Side-chain edits in a minibinder against a YwqK family antitoxin

The starting design was a 65-residue minibinder of three helices, modelled against a YwqK family antitoxin from Bacteroidota. Its second helix lay across the target's strands, while its first reached neighbouring loops.

Target: MTRVHLLLLFLIAALPAKSQNQLDEKGLKTGHWKMEYPNGKTLYEATFMEGKPVGEMIRYYENGTVRARMMFDTTLDRSYTHLYYENGKSAAEGWYLEKKKDSVWTYYSQFDGSVRIREPYEKGLLHGKVSLYYSSGAISEEVSWENQIKKGDWTQYYNTGNVRLSGQYIDDQLHGPYKVFYPDGTLKVTGDYIHNKSNGTWSFYDESGDEVYTLEYLSGQPVDQEKYDQWVQDSFANYKIIVEPESIQQQ

Starting binder: MLTINQLEKILRALDSRAESLIDDDDDDEDGLDIEMIAYDLRFYILNIIENAKDFEEFMRLVFGR

Folding the sequences together gives this model.
């Protein structure tokens, strides 16, 4: 009577210790796994089927705080991942599909927890608009990507929402119309790039909207060096801001 | 000092390396370490962008002169 209950309690207590950290017949991880750092704190907890994680996997820093939470959907070969700083604040989150970043990855400030970066992926490559944000949540920059190459619109914003800068990329190089604006939205600079080099007429405006200077460029070089030198000299001596169109060197 | 364009190239290389090392196996801690380094580099670049005083400084930081 009591002897059978004691034997049954002993057998039950012994069974749970054997159900963890197991290998299947092929030597692959199966069931619940808990791995530890040398100091005895948990490295990760997961469930495996045929050597692959299923459900939630939690990885830890050596200080015991959560490092990563991964939710696996093995049927679709995808996982949703949350990454954390050592202080427990969110660092990043996004999808993996077929072991590659997919869809929008979001990156958080460790200081105030705000969304600061969004990166869209297809098959592990940037594809779509990469967005940067001010801590206020207002957009600060958008850059268009196709298959890991900058292509399309590039726009920067003041924290007021006004456009600061507008340009375009082709093959990771500035190409086409280029504009810079004052904080109040009035035009400051306009010109063109061809393969990262200033080309054609570049026009400069003051805060009243008046054109105050023009320069001609060919392949990133001022056509009239004396006019360029005078513009630089005038800008330092008499006027507010030099906005110099640059030849952009890119390997 | 590296330009923002150079830092972005390093960032893309780190992302590619981390992705090649991350799998479903529990033994690939190096990929997660590299992912967090790449994360720190993202915010280093963002901080440079936010602290640029004006358009001219920003273009110099991005492209160099």
């Amino acid at each position: 009577m009591t002897r059978v209950h004691l034997l049954l309690l002993f057998l039950i207590a012994a069974l749970p210790a054997k159900s963890q950290n197991q290998l299947d017949e092929k030597g692959l991880k199966t069931g619940h796994w808990k791995m530890e750092y040398p100091n005895g704190k948990t490295l990760y907890e997961a469930t495996f089927m045929e050597g692959k994680p299923v459900g939630e996997m939690i990885r830890y820093y050596e200080n015991g705080t959560v490092r990563a939470r991964m939710m696996f959907d093995t049927t679709l070969d995808r996982s949703y991942t949350h990454l954390y700083y050592e202080n427990g604040k969110s660092a990043a989150e996004g999808w993996y599909l077929e072991k590659k970043k997919d869809s929008v990855w979001t990156y958080y400030s460790q200081f105030d927890g705000s969304v600061r970066i969004r990166e869209p992926y297809e098959k592990g490559l940037l594809h779509g608009k990469v967005s940067l944000y001010y801590s206020s949540g207002a957009i600060s920059e958008e850059v268009s990507w196709e298959n890991q190459i900058k292509k399309g619109d590039w726009t920067q914003y003041y924290n007021t929402g006004n456009v600061r800068l507008s340009g375009q990329y082709i093959d990771d190089q500035l190409h086409g119309p280029y504009k810079v604006f004052y904080p109040d939205g009035t035009l400051k600079v306009t010109g063109d790039y061809i393969h990262n080099k200033s080309n054609g007429t570049w026009s400069f405006y003051d805060e009243s909207g008046d054109e105050v200077y023009t320069l001609e460029y060919l392949s990133g070089q001022p056509v009239d060096q004396e006019k360029y030198d005078q513009w630089v000299q005038d800008s330092f001596a008499n006027y507010k801001i030099i906005v110099e169109p640059e030849s952009i060197q890119q390997q | 000092m590296l330009t923002i364009n150079q830092l972005e190239k390093i960032l893309r290389a780190l992302d590619s390396r981390a992705e090649s090392l991350i799998d479903d196996d529990d033994d690939d801690e190096d990929g997660l370490d590299i992912e967090m380094i790449a994360y720190d580099l993202r915010f280093y670049i963002l901080n440079i962008i936010e602290n640029a005083k004006d358009f001219e400084e920003f273009m110099r930081l991005v492209f160099g002169r």

Along helix 2, Tyr39 and Phe43 sat among target tyrosines, Arg42 paired with target Glu119, and Glu29, Asp33 and Glu50 met target arginines. All structures and binding changes here were computed rather than measured, reflecting how a model judged each variant's interface.

1. The first round, Glu19Trp/Phe55Val, weakened predicted binding. In helix 1, Glu19 had hydrogen-bonded to the backbone of target Lys101; tryptophan lost that bond and lay against target Lys99 and Lys100. Val55, in helix 3, reached target Arg164 as the binder shifted. The lost bond may have mattered, but neither edit was tested alone. The start remained the parent, the design on which the next edits were made.

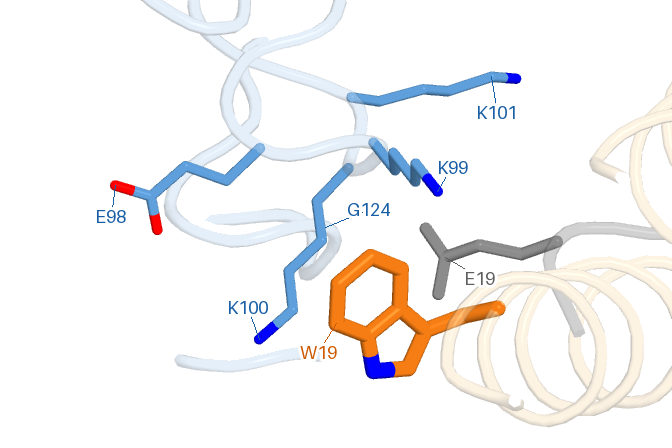
Glu19Trp near target Lys99, Lys100 and Lys101, with the old side chain gray, the new one orange and target residues blue. These views use one predicted model apiece and draw its polar contacts as dashes; the discussion ignores those that don't recur across predictions.

2. With Asp28Ala/Phe58His, computed binding went up. Neither original residue had held a steady contact; now Ala28 in helix 2 only grazed target Arg59, and His58 in helix 3 stayed free. The gain may have been indirect, since the binder resettled, with Asp25 forming a salt bridge to target Lys29, and Glu29 and Leu32 adding contacts to target Arg67. This became the parent.

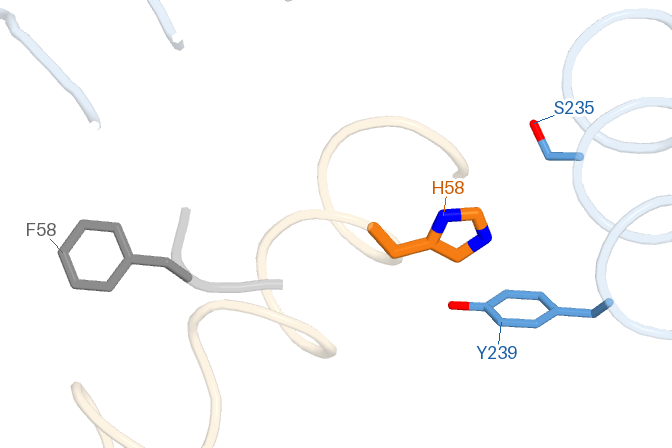
Phe58His near target Ser235 and Tyr239, with the old binder overlaid on the new pose.

3. Asp15Ser/Leu46Gly ranked far lower, and the binder could not be placed reliably. Asp15 had sat near the like-charged target Glu119, and Leu46 against target Arg116 and Leu132. Glycine removes that packing and tends to loosen helices, making it the likelier culprit.

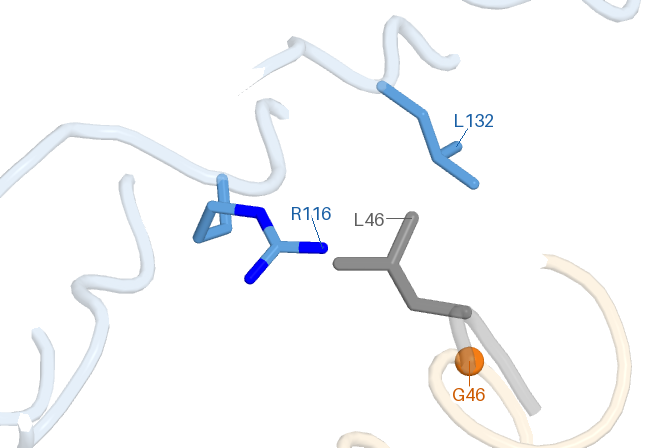
Leu46Gly beside target Arg116 and Leu132.

4. His58Tyr reduced predicted binding. Tyrosine made a hydrogen bond to target Gln156, where histidine had lacked a partner. However, the binder moved: Arg12 left target Gln148, and Arg42 lost its packing against target Glu119 and its bond to target Tyr121. Those distant losses seemingly outweighed the local gain.

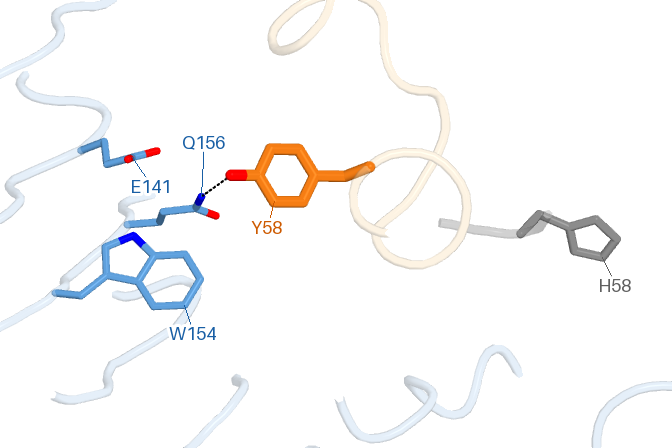
His58Tyr near target Glu141, Trp154 and Gln156, with the old binder superimposed on the new pose.

5. Ala28Trp/Arg60Trp left predicted affinity about level. Trp28 spread over target Met57, Arg59, Met70 and Phe72, and Trp60 found a patch around target Tyr182 that arginine had not engaged. Meanwhile, salt bridges to target Lys29 and Lys100 disappeared, perhaps cancelling the added packing. The parent stayed.

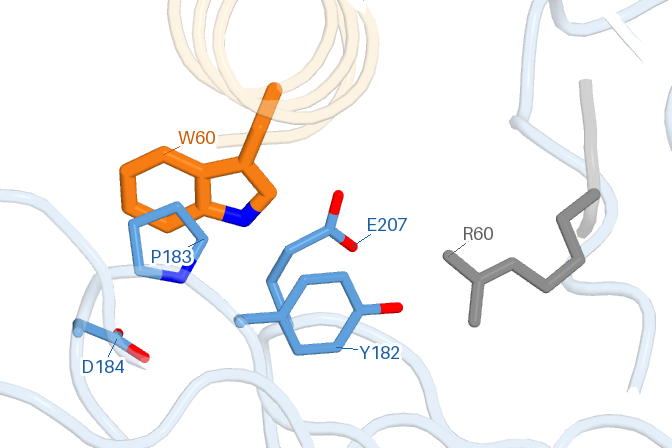
Arg60Trp by target Tyr182, Pro183, Asp184 and Glu207, with the old binder overlaid.

6. Predicted affinity decreased with Phe43Leu/Lys53Val. Phe43 had nestled among target Tyr107, Tyr108, Ser109, Arg116 and Ile117, whereas leucine made only glancing contacts, suggesting that the site suited a broad, flat ring. The loop edit also removed Lys53's contact with target Arg164, so the blame could be shared.

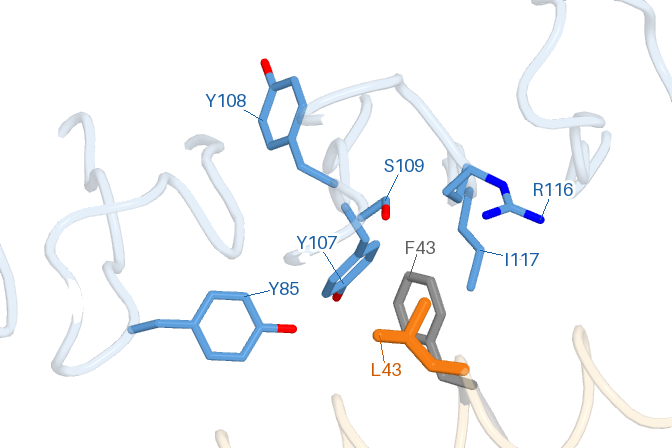
Phe43Leu among target Tyr85, Tyr107, Tyr108, Arg116 and Ile117.

7. Arg12Tyr/Arg42Asn sent computed binding sharply down, leaving no dependable placement. Arg12 had rested on target Gln148. Arg42 had formed a salt bridge with target Glu119, hydrogen-bonded to target Tyr107 and Tyr121, and leaned on target Ile117. Short, neutral asparagine probably could not replace that network.

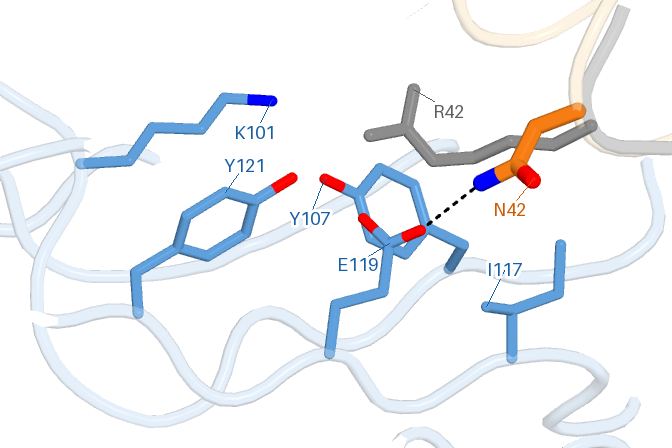
Arg42Asn with target Tyr107, Ile117, Glu119 and Tyr121.

8. After Val62Lys/Phe63Tyr, predicted binding was essentially unchanged. Both helix 3 positions had lacked steady partners; Lys62 still did, while Tyr63 touched target Tyr239. Elsewhere, gains came with losses, including Leu46's contact with target Leu132. Neither edit was kept.

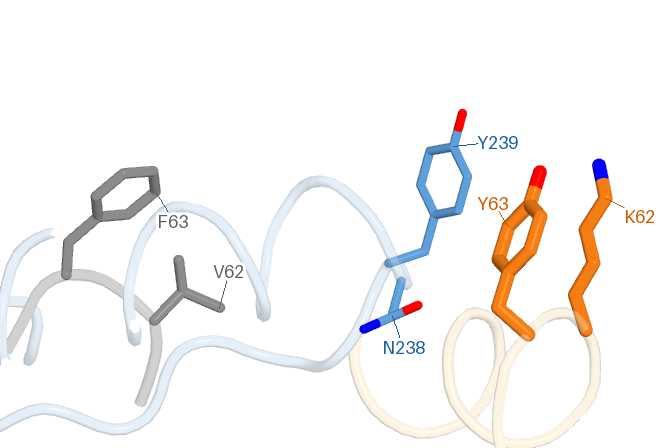
Phe63Tyr and Val62Lys near target Asn238 and Tyr239, with the old binder overlaid.

9. Glu50Met/Glu57Trp made predicted binding much weaker, and the binder's position became uncertain. Methionine could not keep Glu50's salt bridge to target Arg116, a plausible cause. Glu57 had no regular target partner, though a bulky ring there might have disturbed helix 3.

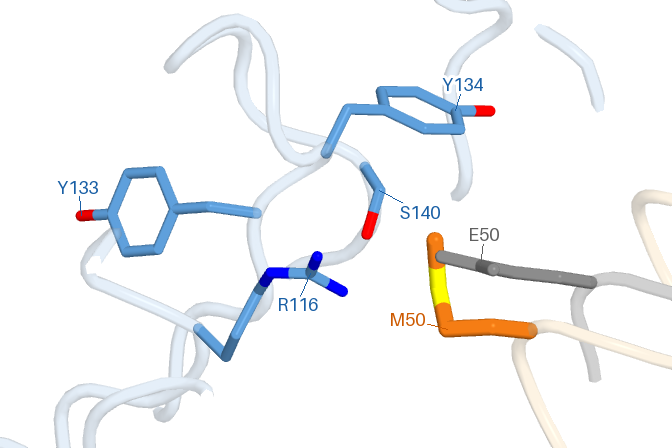
Glu50Met beside target Arg116, Tyr133, Tyr134 and Ser140.

10. Arg42Ile ranked far below the parent, again without a trustworthy pose. This round isolated position 42. Isoleucine offers hydrophobic bulk but no charge for target Glu119 and no side-chain hydrogen bonds for the nearby tyrosines, so arginine's reach and charged tip both appeared important.

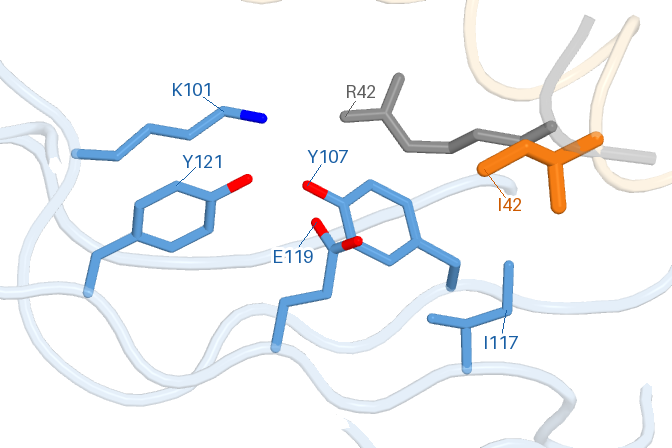
Arg42Ile with target Lys101, Tyr107, Glu119 and Tyr121.

11. Tyr39Ile improved predicted binding. Tyrosine had hydrogen-bonded to target Tyr85 and the backbone of target Tyr108. Isoleucine gave up both bonds but stayed against target Tyr85 and Tyr107 as the pose shifted. The contacts alone did not explain the gain; perhaps a compact hydrophobic residue let helix 2 seat better. The edit was carried forward.

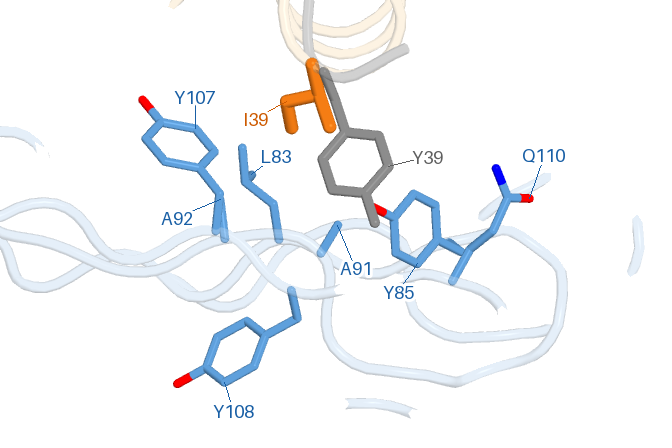
Tyr39Ile among target Tyr85, Ala91, Tyr107 and Tyr108.

12. With Asp23Phe/Phe55Pro, predicted affinity increased. In the binder's first loop, Asp23 had touched only target Lys99; phenylalanine added target Met70, Phe72 and Tyr96, natural company for an aromatic ring. Phe55 had merely brushed target Ile241, whereas proline, often tolerated near a helix's start, settled against target Arg164, Leu165 and Val180. Binder Met59 also gained target Trp154, Leu174 and Tyr193. Either edit or both could have helped, and both entered the parent.

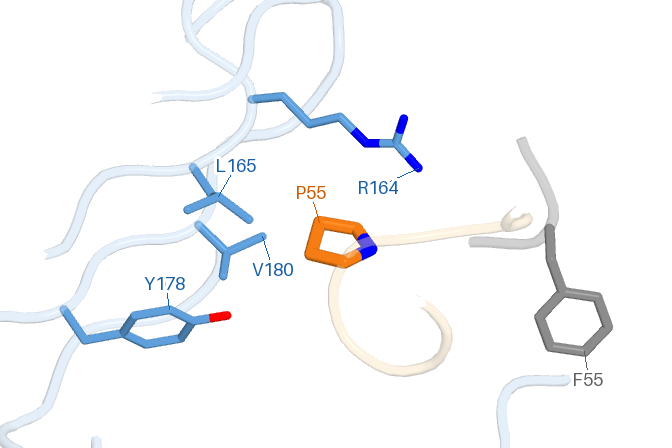
Phe55Pro by target Arg164, Leu165, Tyr178 and Val180, with the old binder overlaid.

13. His58Tyr, tried on this newer parent, ranked about the same. Histidine by now lay against target Trp154 and hydrogen-bonded to target Gln156. Tyrosine kept the packing and bonded to target Glu141 instead, apparently an even trade. Its effect thus depended on the surrounding design, and histidine stayed.

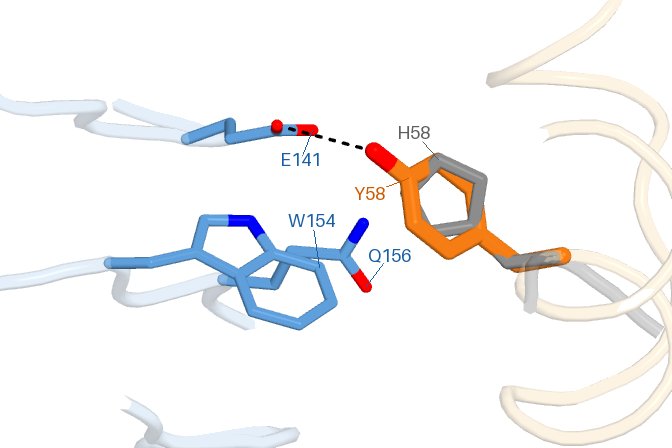
His58Tyr beside target Glu141, Trp154 and Gln156.

14. Computed binding held steady with Arg12Met/Ile39Val. Methionine exchanged Arg12's polar links to target Glu119 and Tyr121 for packing against target Trp145, while still touching target Gln148. Valine met the same tyrosines as isoleucine. Both positions seemed to have some latitude, but the parent was retained.

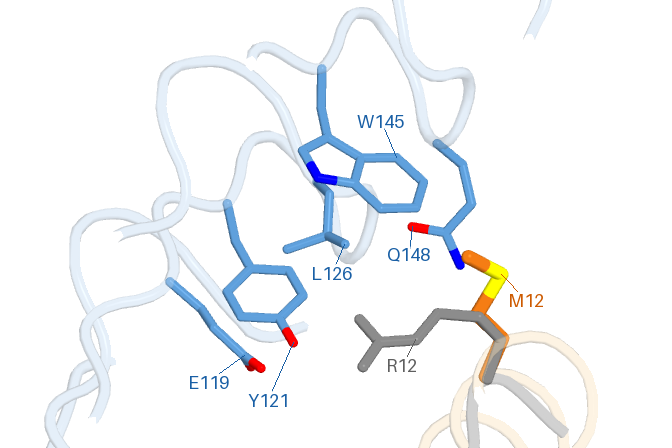
Arg12Met among target Glu119, Tyr121, Trp145 and Gln148.

15. Glu19Gln/His58Tyr made no clear difference to predicted binding. Glutamine lost the salt bridge to target Lys100 but kept the bond to target Lys101's backbone, suggesting that the charge was dispensable. Tyr58 again bonded to target Glu141. The pair was not adopted.

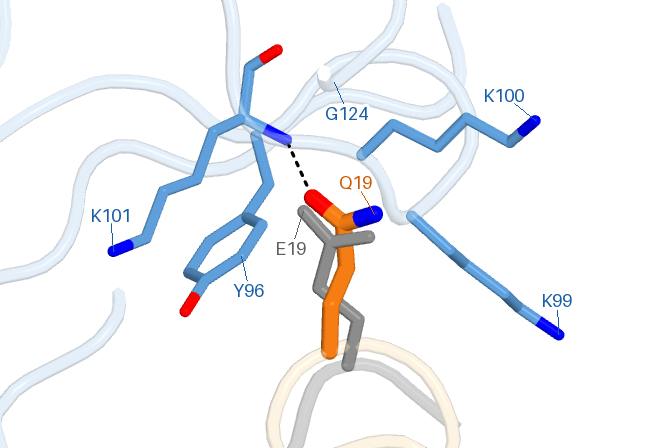
Glu19Gln near target Lys99, Lys100 and Lys101.

16. Val62Lys left predicted affinity much as it was. Valine had made no lasting contact; lysine reached target Trp154 but approached the like-charged target Lys150, possibly offsetting any benefit. The parent stood.

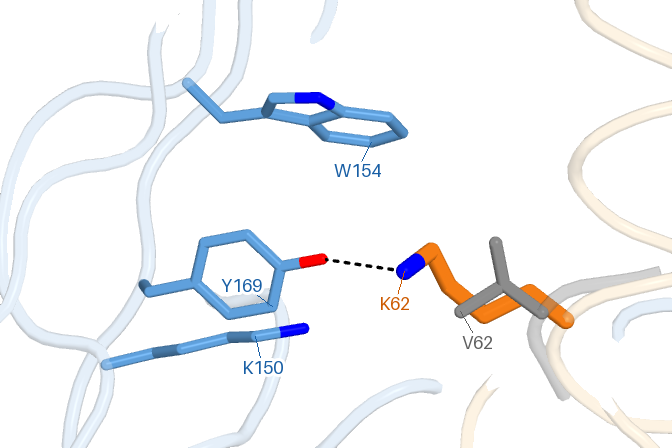
Val62Lys with target Lys150, Trp154 and Tyr169.

The best design came from round 12, carried Asp23Phe/Asp28Ala/Tyr39Ile/Phe55Pro/Phe58His, and ranked far higher than the start, with a confidently predicted interface.

Final binder: MLTINQLEKILRALDSRAESLIFDDDDAEDGLDIEMIAIDLRFYILNIIENAKDPEEHMRLVFGR

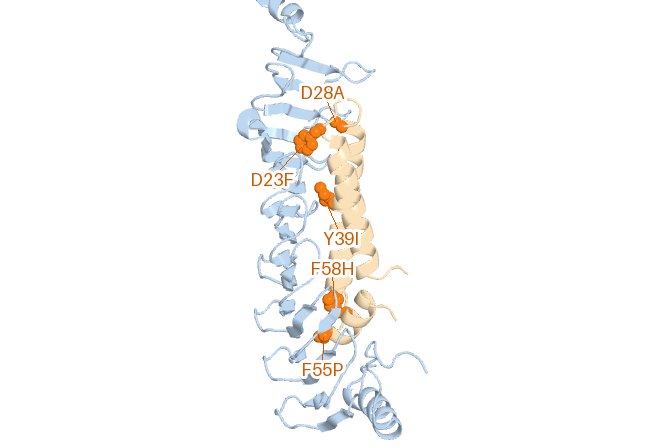
The final complex, with the target pale blue, the binder pale orange and side chains differing from the start as orange spheres.

The predictions favored a binder anchored by helix 2. The clearest requirement was arginine at 42, facing target Glu119 and its neighbouring tyrosines, while position 39 preferred a compact hydrophobic residue. Paired edits suggested keeping an aromatic ring at 43, leucine at 46 and an acid at 50. Acids at 29 and 33 met target arginines but were never varied.

Around that core, the predictions favored phenylalanine at 23 together with proline at 55, and alanine at 28 together with histidine at 58. Position 19 appeared to suit a hydrogen-bonding glutamate or glutamine, while 12 and 62 were more tolerant. The rankings argued against shortening and neutralising Arg42, putting glycine at 46, or adding large rings merely for more contact, which brought no predicted gain when polar links elsewhere were lost.